The binder covers a largely hydrophobic surface of a transposase IS200-like domain-containing protein: the face and exposed edge of a beta sheet, neighbouring helices rich in aromatic residues, and a loop near the C terminus. It is a minibinder of 63 residues, with a strand and three helices.

Target sequence: MANTYNQIHIQFVFAVKHRNGLIHTTFKEELYKYIAGIIKFHNHKLLAINGMPDHLHILIGMRPTQSISDLMQDIKGSSSKWINQKKFLKVKFEWQEGYGAFSYSKSQVNIVVDYIKNQEQHHANKTFQEEYLEFLKIFEVEYDARYIFKEPA

Starting binder: QLRITGDGSEEDRKDVAEILSNLRRTKASKEELKEAFKYFVKKGISPFLMMIVIWTIRMLLDQ

Folding the sequences together gives this model.
Amino acid sequence: MANTYNQIHIQFVFAVKHRNGLIHTTFKEELYKYIAGIIKFHNHKLLAINGMPDHLHILIGMRPTQSISDLMQDIKGSSSKWINQKKFLKVKFEWQEGYGAFSYSKSQVNIVVDYIKNQEQHHANKTFQEEYLEFLKIFEVEYDARYIFKEPA
Amino acid sequence: QLRITGDGSEEDRKDVAEILSNLRRTKASKEELKEAFKYFVKKGISPFLMMIVIWTIRMLLDQ
Repeated sequence: MANTYNQIHIQFVFAVKHRNGLIHTTFKEELYKYIAGIIKFHNHKLLAINGMPDHLHILIGMRPTQSISDLMQDIKGSSSKWINQKKFLKVKFEWQEGYGAFSYSKSQVNIVVDYIKNQEQHHANKTFQEEYLEFLKIFEVEYDARYIFKEPA
Repeated sequence: QLRITGDGSEEDRKDVAEILSNLRRTKASKEELKEAFKYFVKKGISPFLMMIVIWTIRMLLDQ
């Protein structure tokens, strides 16, 4: 009988508070290594990590030993504390509350890995605001410039 | 499947999660992606939720 194995592949996305571009190239690789260490400590498999100055994407092969929320709490809490303790920045670093978590089938994993690893090529060093404005133009969407970047009340 | 926590209203988080999950599952056309984007712009969802929307749509467009 064929051995059936269910694999759990989850991509996390989370952002710097207010989408501030605080993840500078001077320390981003050290941050990625720090997060990779947390993931390895929990015996999950890191498949890809990359991002822009204002957000991260992480794809993992997740073991069913902890909840998604517990893992995210550890990653976000430990990494923000570590960033501040290292004094990489002149201001306090905070992650935005919340995250997105996407599940993928095994057949989708390689496509998602490639997309995450090539993040800089896909975004062309654009900020979120620049990319949002580009989408509005491409899709010909009317908007009110005073309000489209506001945090919700 | 997409799960979103924390930011934005519960209604908006559910709306984003459901619509984006459907777009991924159905391999949505460019026109369907455009209509979803216009919907969320009009709804005025939070910048964090819009970041998730834009990233997802761009990934689907590039496939």

Nothing here is measured at the bench; both structures and outcomes are computed predictions.

The binder's strand pairs with the target's sheet, while its third helix lies between that sheet and the target's helices. Each step alters the running best, initially the starting binder, and changes carry forward only where stated. Changed positions always belong to the binder.

## Step 1: positions 2, 48 and 57

We change L to W at position 2, F to R at position 48 and I to F at position 57. The old residues touch the target's F102, its A15, G98 and Y99, and its F135 and F139, respectively. Is this variant an improvement on the running best?

Prediction: No, a large step backward, with no reliable pose. Added bulk or charge at hydrophobic contacts could be responsible, but no single change can be blamed.

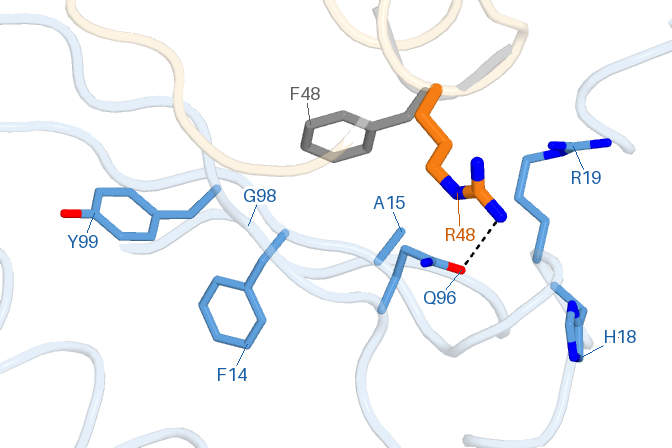
F to R at position 48 near the target's A15, G98 and Y99, with the old side chain gray, the new one orange and target residues blue. Dashes in these pictures mark polar contacts in a single prediction; only those that persist from model to model count as bonds in the text.

## Step 2: position 47

P47 starts the binder's third helix, against the target's F128, F149, K150 and E151. What does P to S at position 47 do to binding strength?

Prediction: It increases. Serine keeps the F128 contact and hydrogen bonds to the target's R19 and E151, also reaching E151 through its backbone. Proline has neither a hydroxyl nor a backbone NH, which probably explains the gain. The change carries forward.

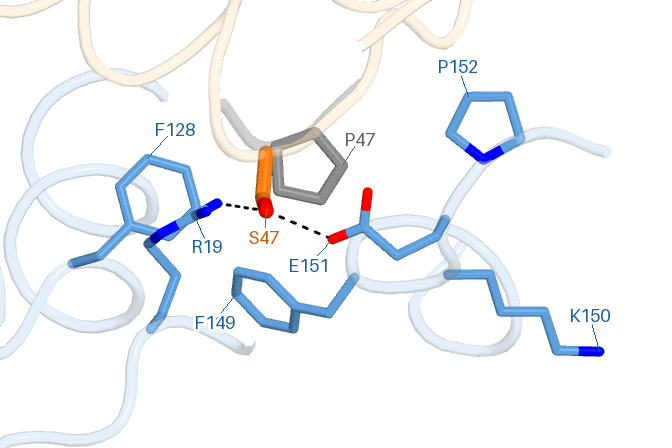
P to S at position 47, beside the target's R19, F128 and E151.

## Step 3: position 59

M59, late in the third helix, rests on the target's Y104 and Y115. Does M to K at position 59 hurt binding?

Prediction: No, binding is essentially unchanged. Lysine leaves Y104 but still lies against Y115, where its hydrocarbon stem may stand in for methionine. The running best keeps M59.

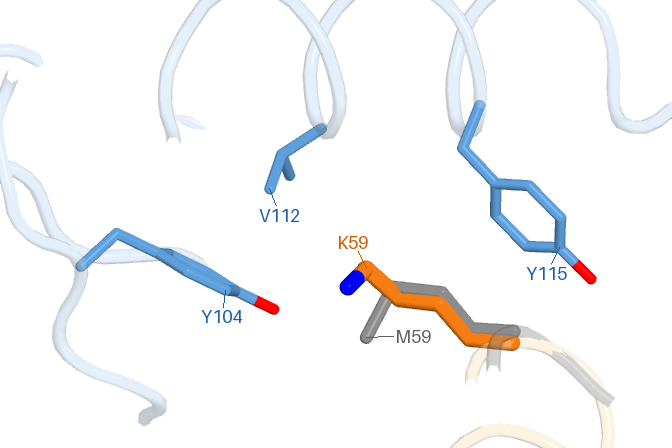
M to K at position 59, with the target's Y104, V112 and Y115.

## Step 4: position 58

The binder's R58 forms a salt bridge with the target's E134 and leans on F135. Does R to H at position 58 improve on the running best?

Prediction: No, a step backward. Histidine touches F135 and hydrogen bonds to the target's E131, but the salt bridge disappears. A shorter, mostly neutral side chain seems a poor partner for this acidic patch.

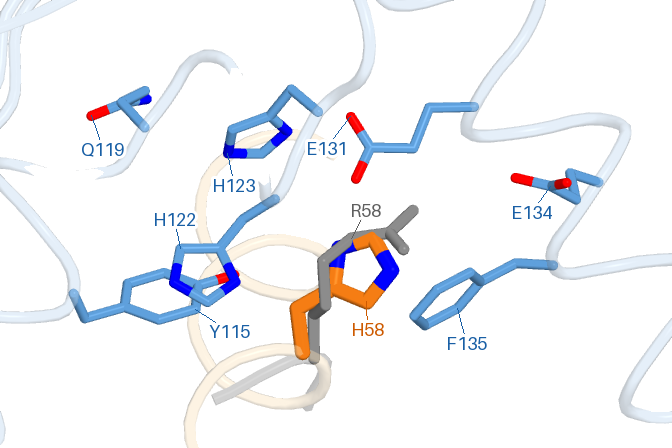
R to H at position 58, near the target's E131, E134 and F135.

## Step 5: positions 48, 55 and 58

We combine F to Y at position 48, W to L at position 55 and R to H at position 58. F48 touches the target's A15 and Y99, and R58 its E134 and F135. W55 sits among the target's Q11, H57, F102 and Y115, hydrogen bonding to H57. How does binding strength respond?

Prediction: It decreases. Y48 trades the target's A15 for Q96 and a hydrogen bond to the Y99 backbone. L55 reaches only the target's H55 and H57, and H58 lacks the salt bridge. Since H58 is unfavorable alone, the cost of the other changes remains uncertain.

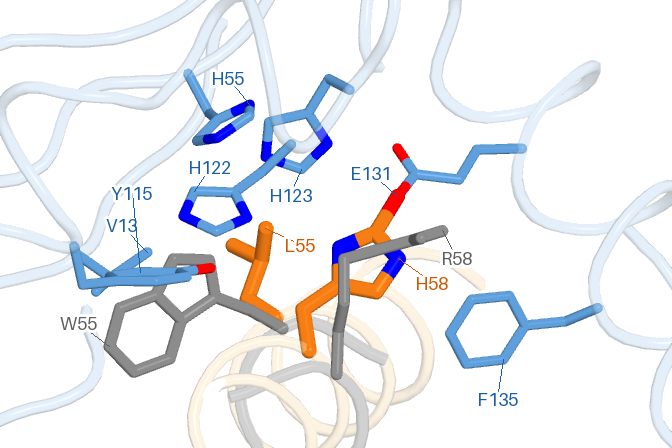
W to L at position 55 and R to H at position 58, with the target's H55, Y115 and F135.

## Step 6: position 54

I54, midway along the third helix, nestles against the target's Y132 and F135. Does I to Y at position 54 hurt binding?

Prediction: Yes, badly. Tyrosine adds contact with the target's F128 and a hydrogen bond to E131, yet the binder's S46 and S47 lose packing. The ring may be too large, shifting the helix.

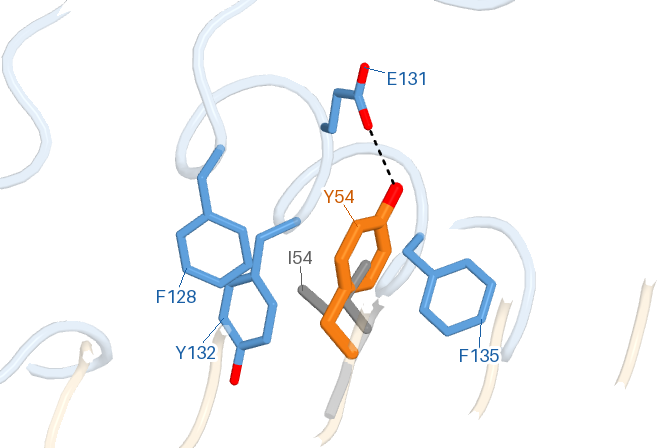
I to Y at position 54, among the target's F128, E131, Y132 and F135.

## Step 7: position 51

The binder's M51 lies among the target's A15, H55 and F128. Is M to F at position 51 an improvement on the running best?

Prediction: No, a step backward. The ring exchanges the target's A15 for V13, while the binder's F48 loses A15 and its I52 loses F102. A rigid ring probably fits less comfortably than a flexible chain.

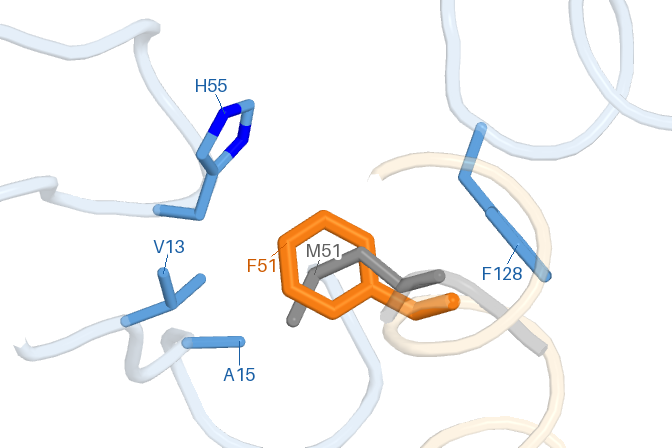
M to F at position 51, with the target's V13, A15, H55 and F128.

## Step 8: position 24

R24, in the first helix, touches the target's F102 and Y104 and hydrogen bonds to the S103 backbone. What is the impact of R to M at position 24?

Prediction: Binding strength increases. Methionine retains only F102, and the binder's L2 gains the target's G100. The contacts hardly explain this, though an uncharged chain may suit the aromatic surface better. The change carries forward.

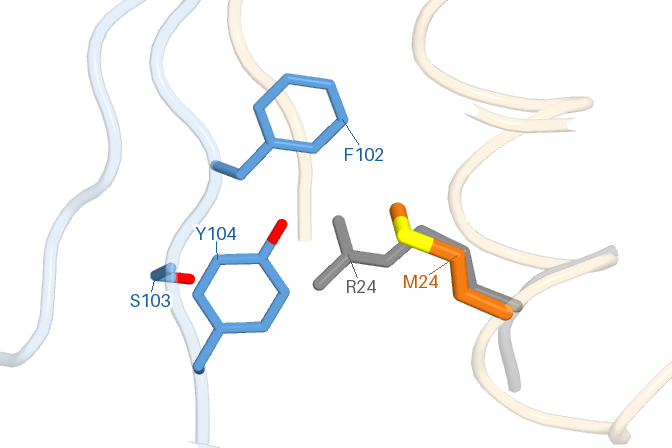
R to M at position 24, beside the target's F102, S103 and Y104.

## Step 9: positions 5, 40 and 59

We make T to V at position 5, F to L at position 40 and M to K at position 59. T5 pairs with the target's Y99, F40 in the second helix has no lasting target contact, and M59 touches Y115. Do these changes hurt binding?

Prediction: No, they help. Contacts at these positions stay the same, while the binder's K34 gains a salt bridge to the target's E140. Valine suits strands, but this step cannot apportion credit. All three changes carry forward.

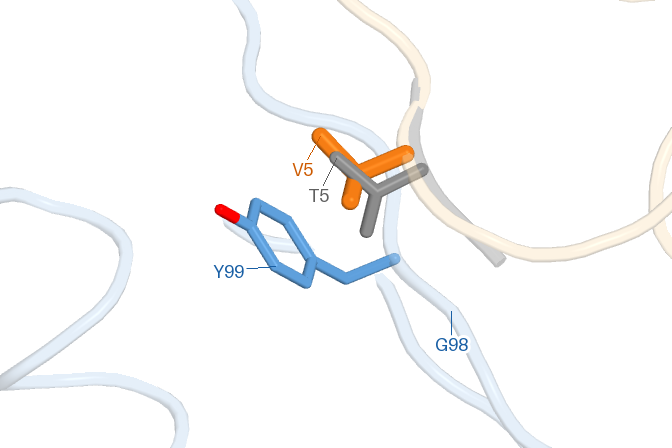
T to V at position 5, next to the target's G98 and Y99.

## Step 10: position 59

The binder's K59 rests on the target's Y115. Does K to I at position 59 improve on the running best?

Prediction: No, a large step backward. Isoleucine still touches Y115, but the binder's D7 loses its hydrogen bond to the target's Q96, and I52 loses the target's V13. Branching close to the backbone may disturb how the helix sits.

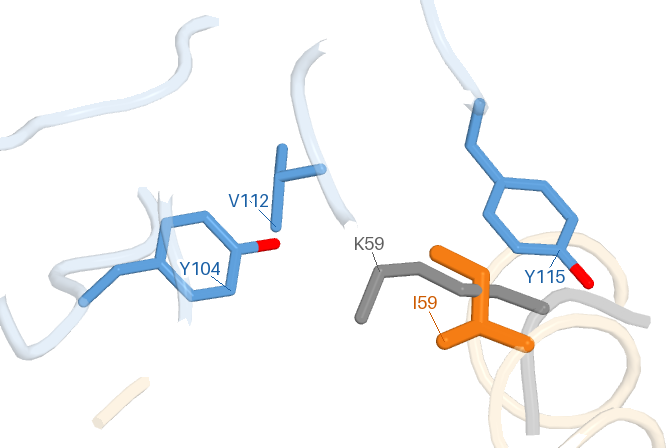
K to I at position 59, with the target's Y104, V112 and Y115.

## Step 11: position 59

Again we start from K59 against the target's Y115. What does K to M at position 59 do to binding strength?

Prediction: It decreases. Methionine touches Y115 and adds a backbone hydrogen bond to it, but the binder's S46 and I52 lose the target's P152 and V13. The two residues tie in step 3, so lysine's advantage apparently depends on the intervening changes.

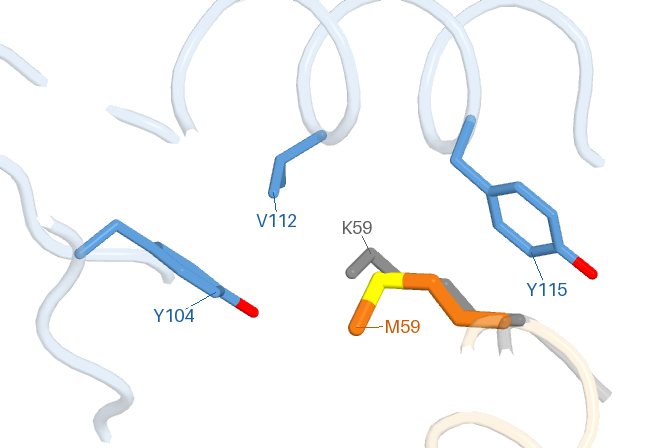
K to M at position 59, near the target's Y104, V112 and Y115.

## Step 12: positions 5, 48 and 55

We try V to S at position 5, F to A at position 48 and W to F at position 55. V5 pairs with the target's Y99, F48 covers its F14, A15, G98 and Y99, and W55 contacts its Q11, H57, F102 and Y115. Does this hurt binding?

Prediction: Yes, severely, and no dependable pose emerges. Each change removes nonpolar surface, and phenylalanine cannot donate tryptophan's hydrogen bond. These losses plausibly add up, though their shares are unknown.

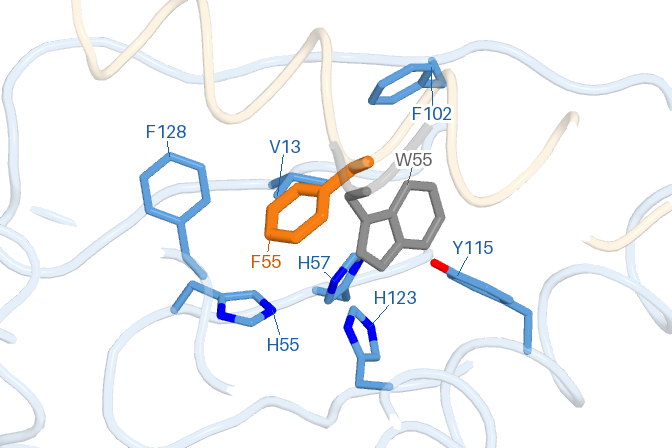
W to F at position 55, with the target's H57, F102 and Y115.

## Step 13: position 54

The binder's I54 now touches the target's E131, Y132 and F135. Is I to A at position 54 an improvement on the running best?

Prediction: No, a step backward. Alanine touches the target's F128 and F135 but loses E131 and Y132, and the binder's S47 slips off F128. Taken with tyrosine, this suggests a space sized for a medium side chain.

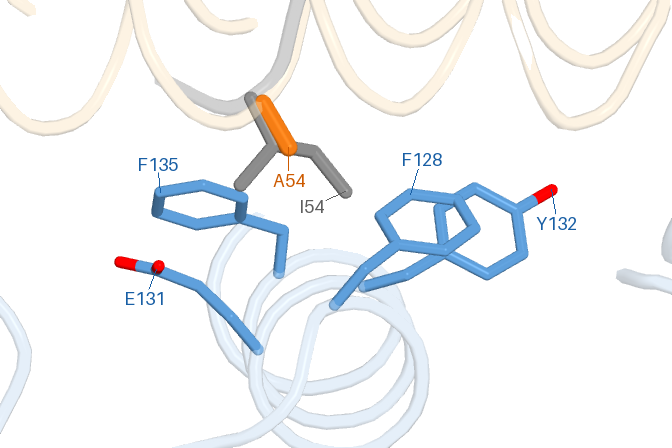
I to A at position 54, among the target's F128, E131, Y132 and F135.

## Step 14: positions 3, 38 and 62

We change R to A at position 3, K to V at position 38 and D to E at position 62. R3 pairs with the backbone of the target's A101, K38 lies on its V141, and D62 on its Y115. What happens to binding strength?

Prediction: It decreases. A3 keeps the pairing, V38 only grazes V141, and E62 hydrogen bonds to the target's H122. The binder's V41 also loses V141, and S47 its bonds to E151. Those losses may matter, but cannot be traced to one change.

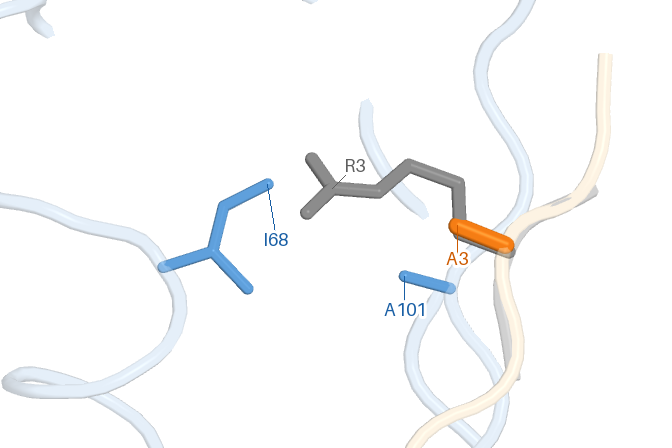
R to A at position 3, with the target's I68 and A101.

## Step 15: positions 1, 5 and 50

Next come Q to M at position 1, V to N at position 5 and M to L at position 50. Q1 and V5 pair with the target's S103 and Y99, while M50 touches its F128 and Y132. Do these changes hurt binding?

Prediction: Yes, they do. Those contacts survive, and N5 adds a hydrogen bond to Y99. However, the binder's V41 loses Y132 and S47 its bonds to the target's E151, suggesting a shift whose source is unclear.

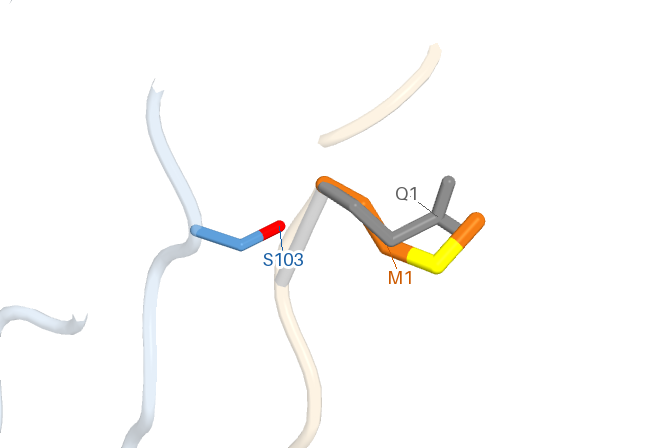
Q to M at position 1, beside the target's S103.

## Step 16: position 2

L2, on the binder's strand, fits against the target's G100, A101 and F102. Does L to F at position 2 improve on the running best?

Prediction: No, a step backward. Phenylalanine keeps only F102, which the binder's W55 no longer touches. The ring probably sits less snugly against the sheet.

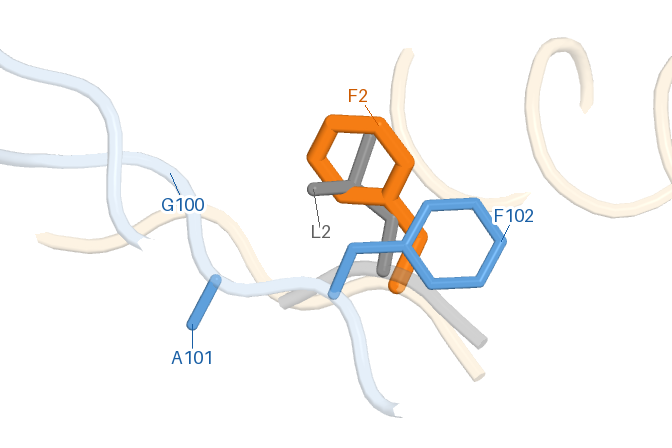
L to F at position 2, with the target's G100, A101 and F102.

## Step 17: position 51

We return to M51, amid the target's A15, H55 and F128. How does M to H at position 51 affect binding strength?

Prediction: It decreases sharply. Histidine loses A15, and the binder's S47 loses its hydrogen bond to the target's R19. Both rings tried here give up A15, and burying a polar one likely costs extra.

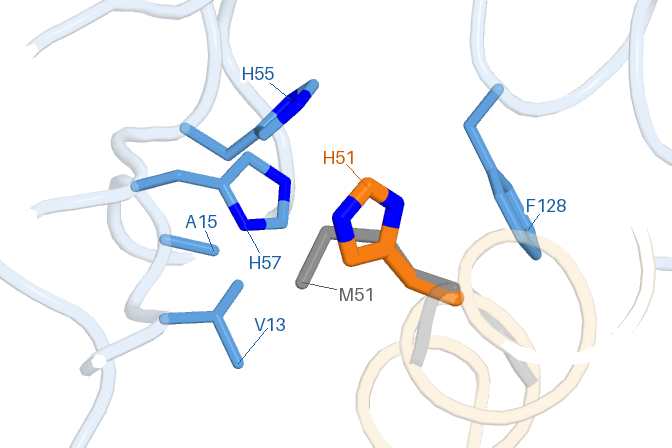
M to H at position 51, near the target's A15, H55 and F128.

## Step 18: position 47

The binder's S47 hydrogen bonds to the target's R19 and E151 and touches F128. Does S to Y at position 47 hurt binding?

Prediction: Yes, it does. Tyrosine lies against those residues and the target's F149, but its hydrogen bonds move to the backbone of F149 and K150. The binder's S46 loses the target's P152. Serine's compact bonding appears more valuable than broader contact.

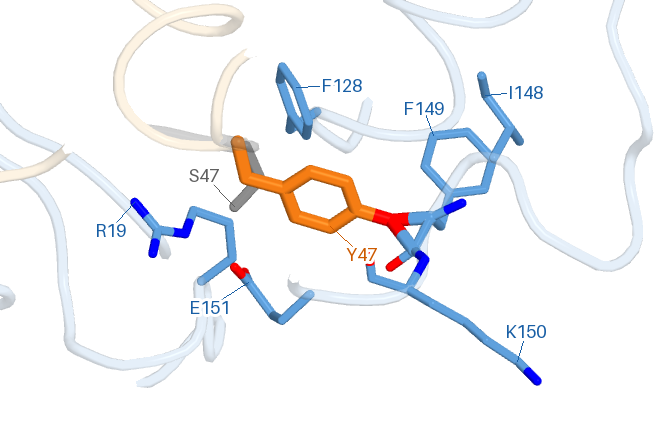
S to Y at position 47, with the target's R19, F128, F149, K150 and E151.

## Step 19: position 45

I45, in the loop before the third helix, just brushes the target's P152. Is I to W at position 45 an improvement on the running best?

Prediction: No, a step backward. W45 gains a backbone hydrogen bond to the target's K150, but the binder's R58 loses its salt bridge and D7 approaches the like-charged E97 of the target. These distant effects may outweigh the gain.

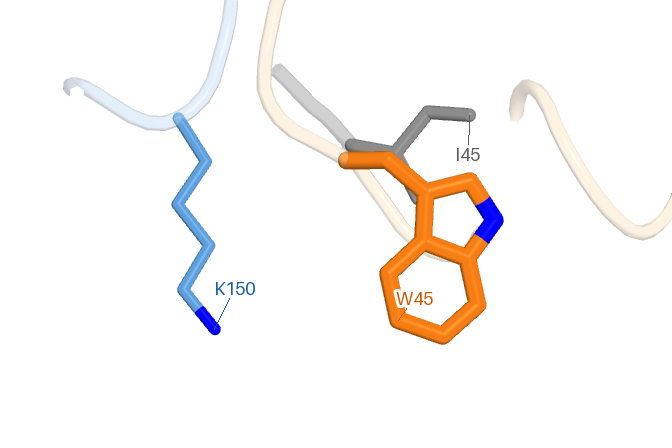
I to W at position 45, beside the target's K150.

## What the predictions favor

The best design overall comes from step 9, with a confidently modelled interface and far better predicted binding than the start. It carries T to V at position 5, R to M at position 24, F to L at position 40, P to S at position 47 and M to K at position 59.

Final binder: QLRIVGDGSEEDRKDVAEILSNLMRTKASKEELKEAFKYLVKKGISSFLMMIVIWTIRKLLDQ

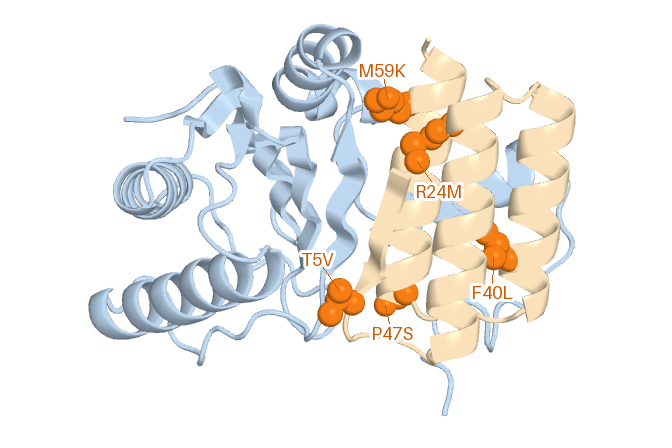
The whole final complex, target pale blue and binder pale orange, with side chains that differ from the start as orange spheres.

The predictions favor a binder strand paired with the target's Y99, A101 and S103, with leucine at position 2 and methionine at position 24 against F102. The third helix carries the core, favoring flexible methionine at position 51 and medium-sized isoleucine at position 54. The binder's F48 and W55 cover the sheet, though they are only varied alongside other changes. Its F37, V41 and I57, never varied alone either, meet the target's hydrophobic patch from Y132 to V141.

Around that core, the predictions favor small, polar serine at position 47 for the target's R19 and E151, arginine at position 58 for its E134, and long, unbranched lysine at position 59 along its Y115. They disfavor rings at positions 2, 45, 47, 51, 54 and 58, alanine at position 54 and isoleucine at position 59. Above all, they warn against buying a new local contact at the expense of the fit elsewhere.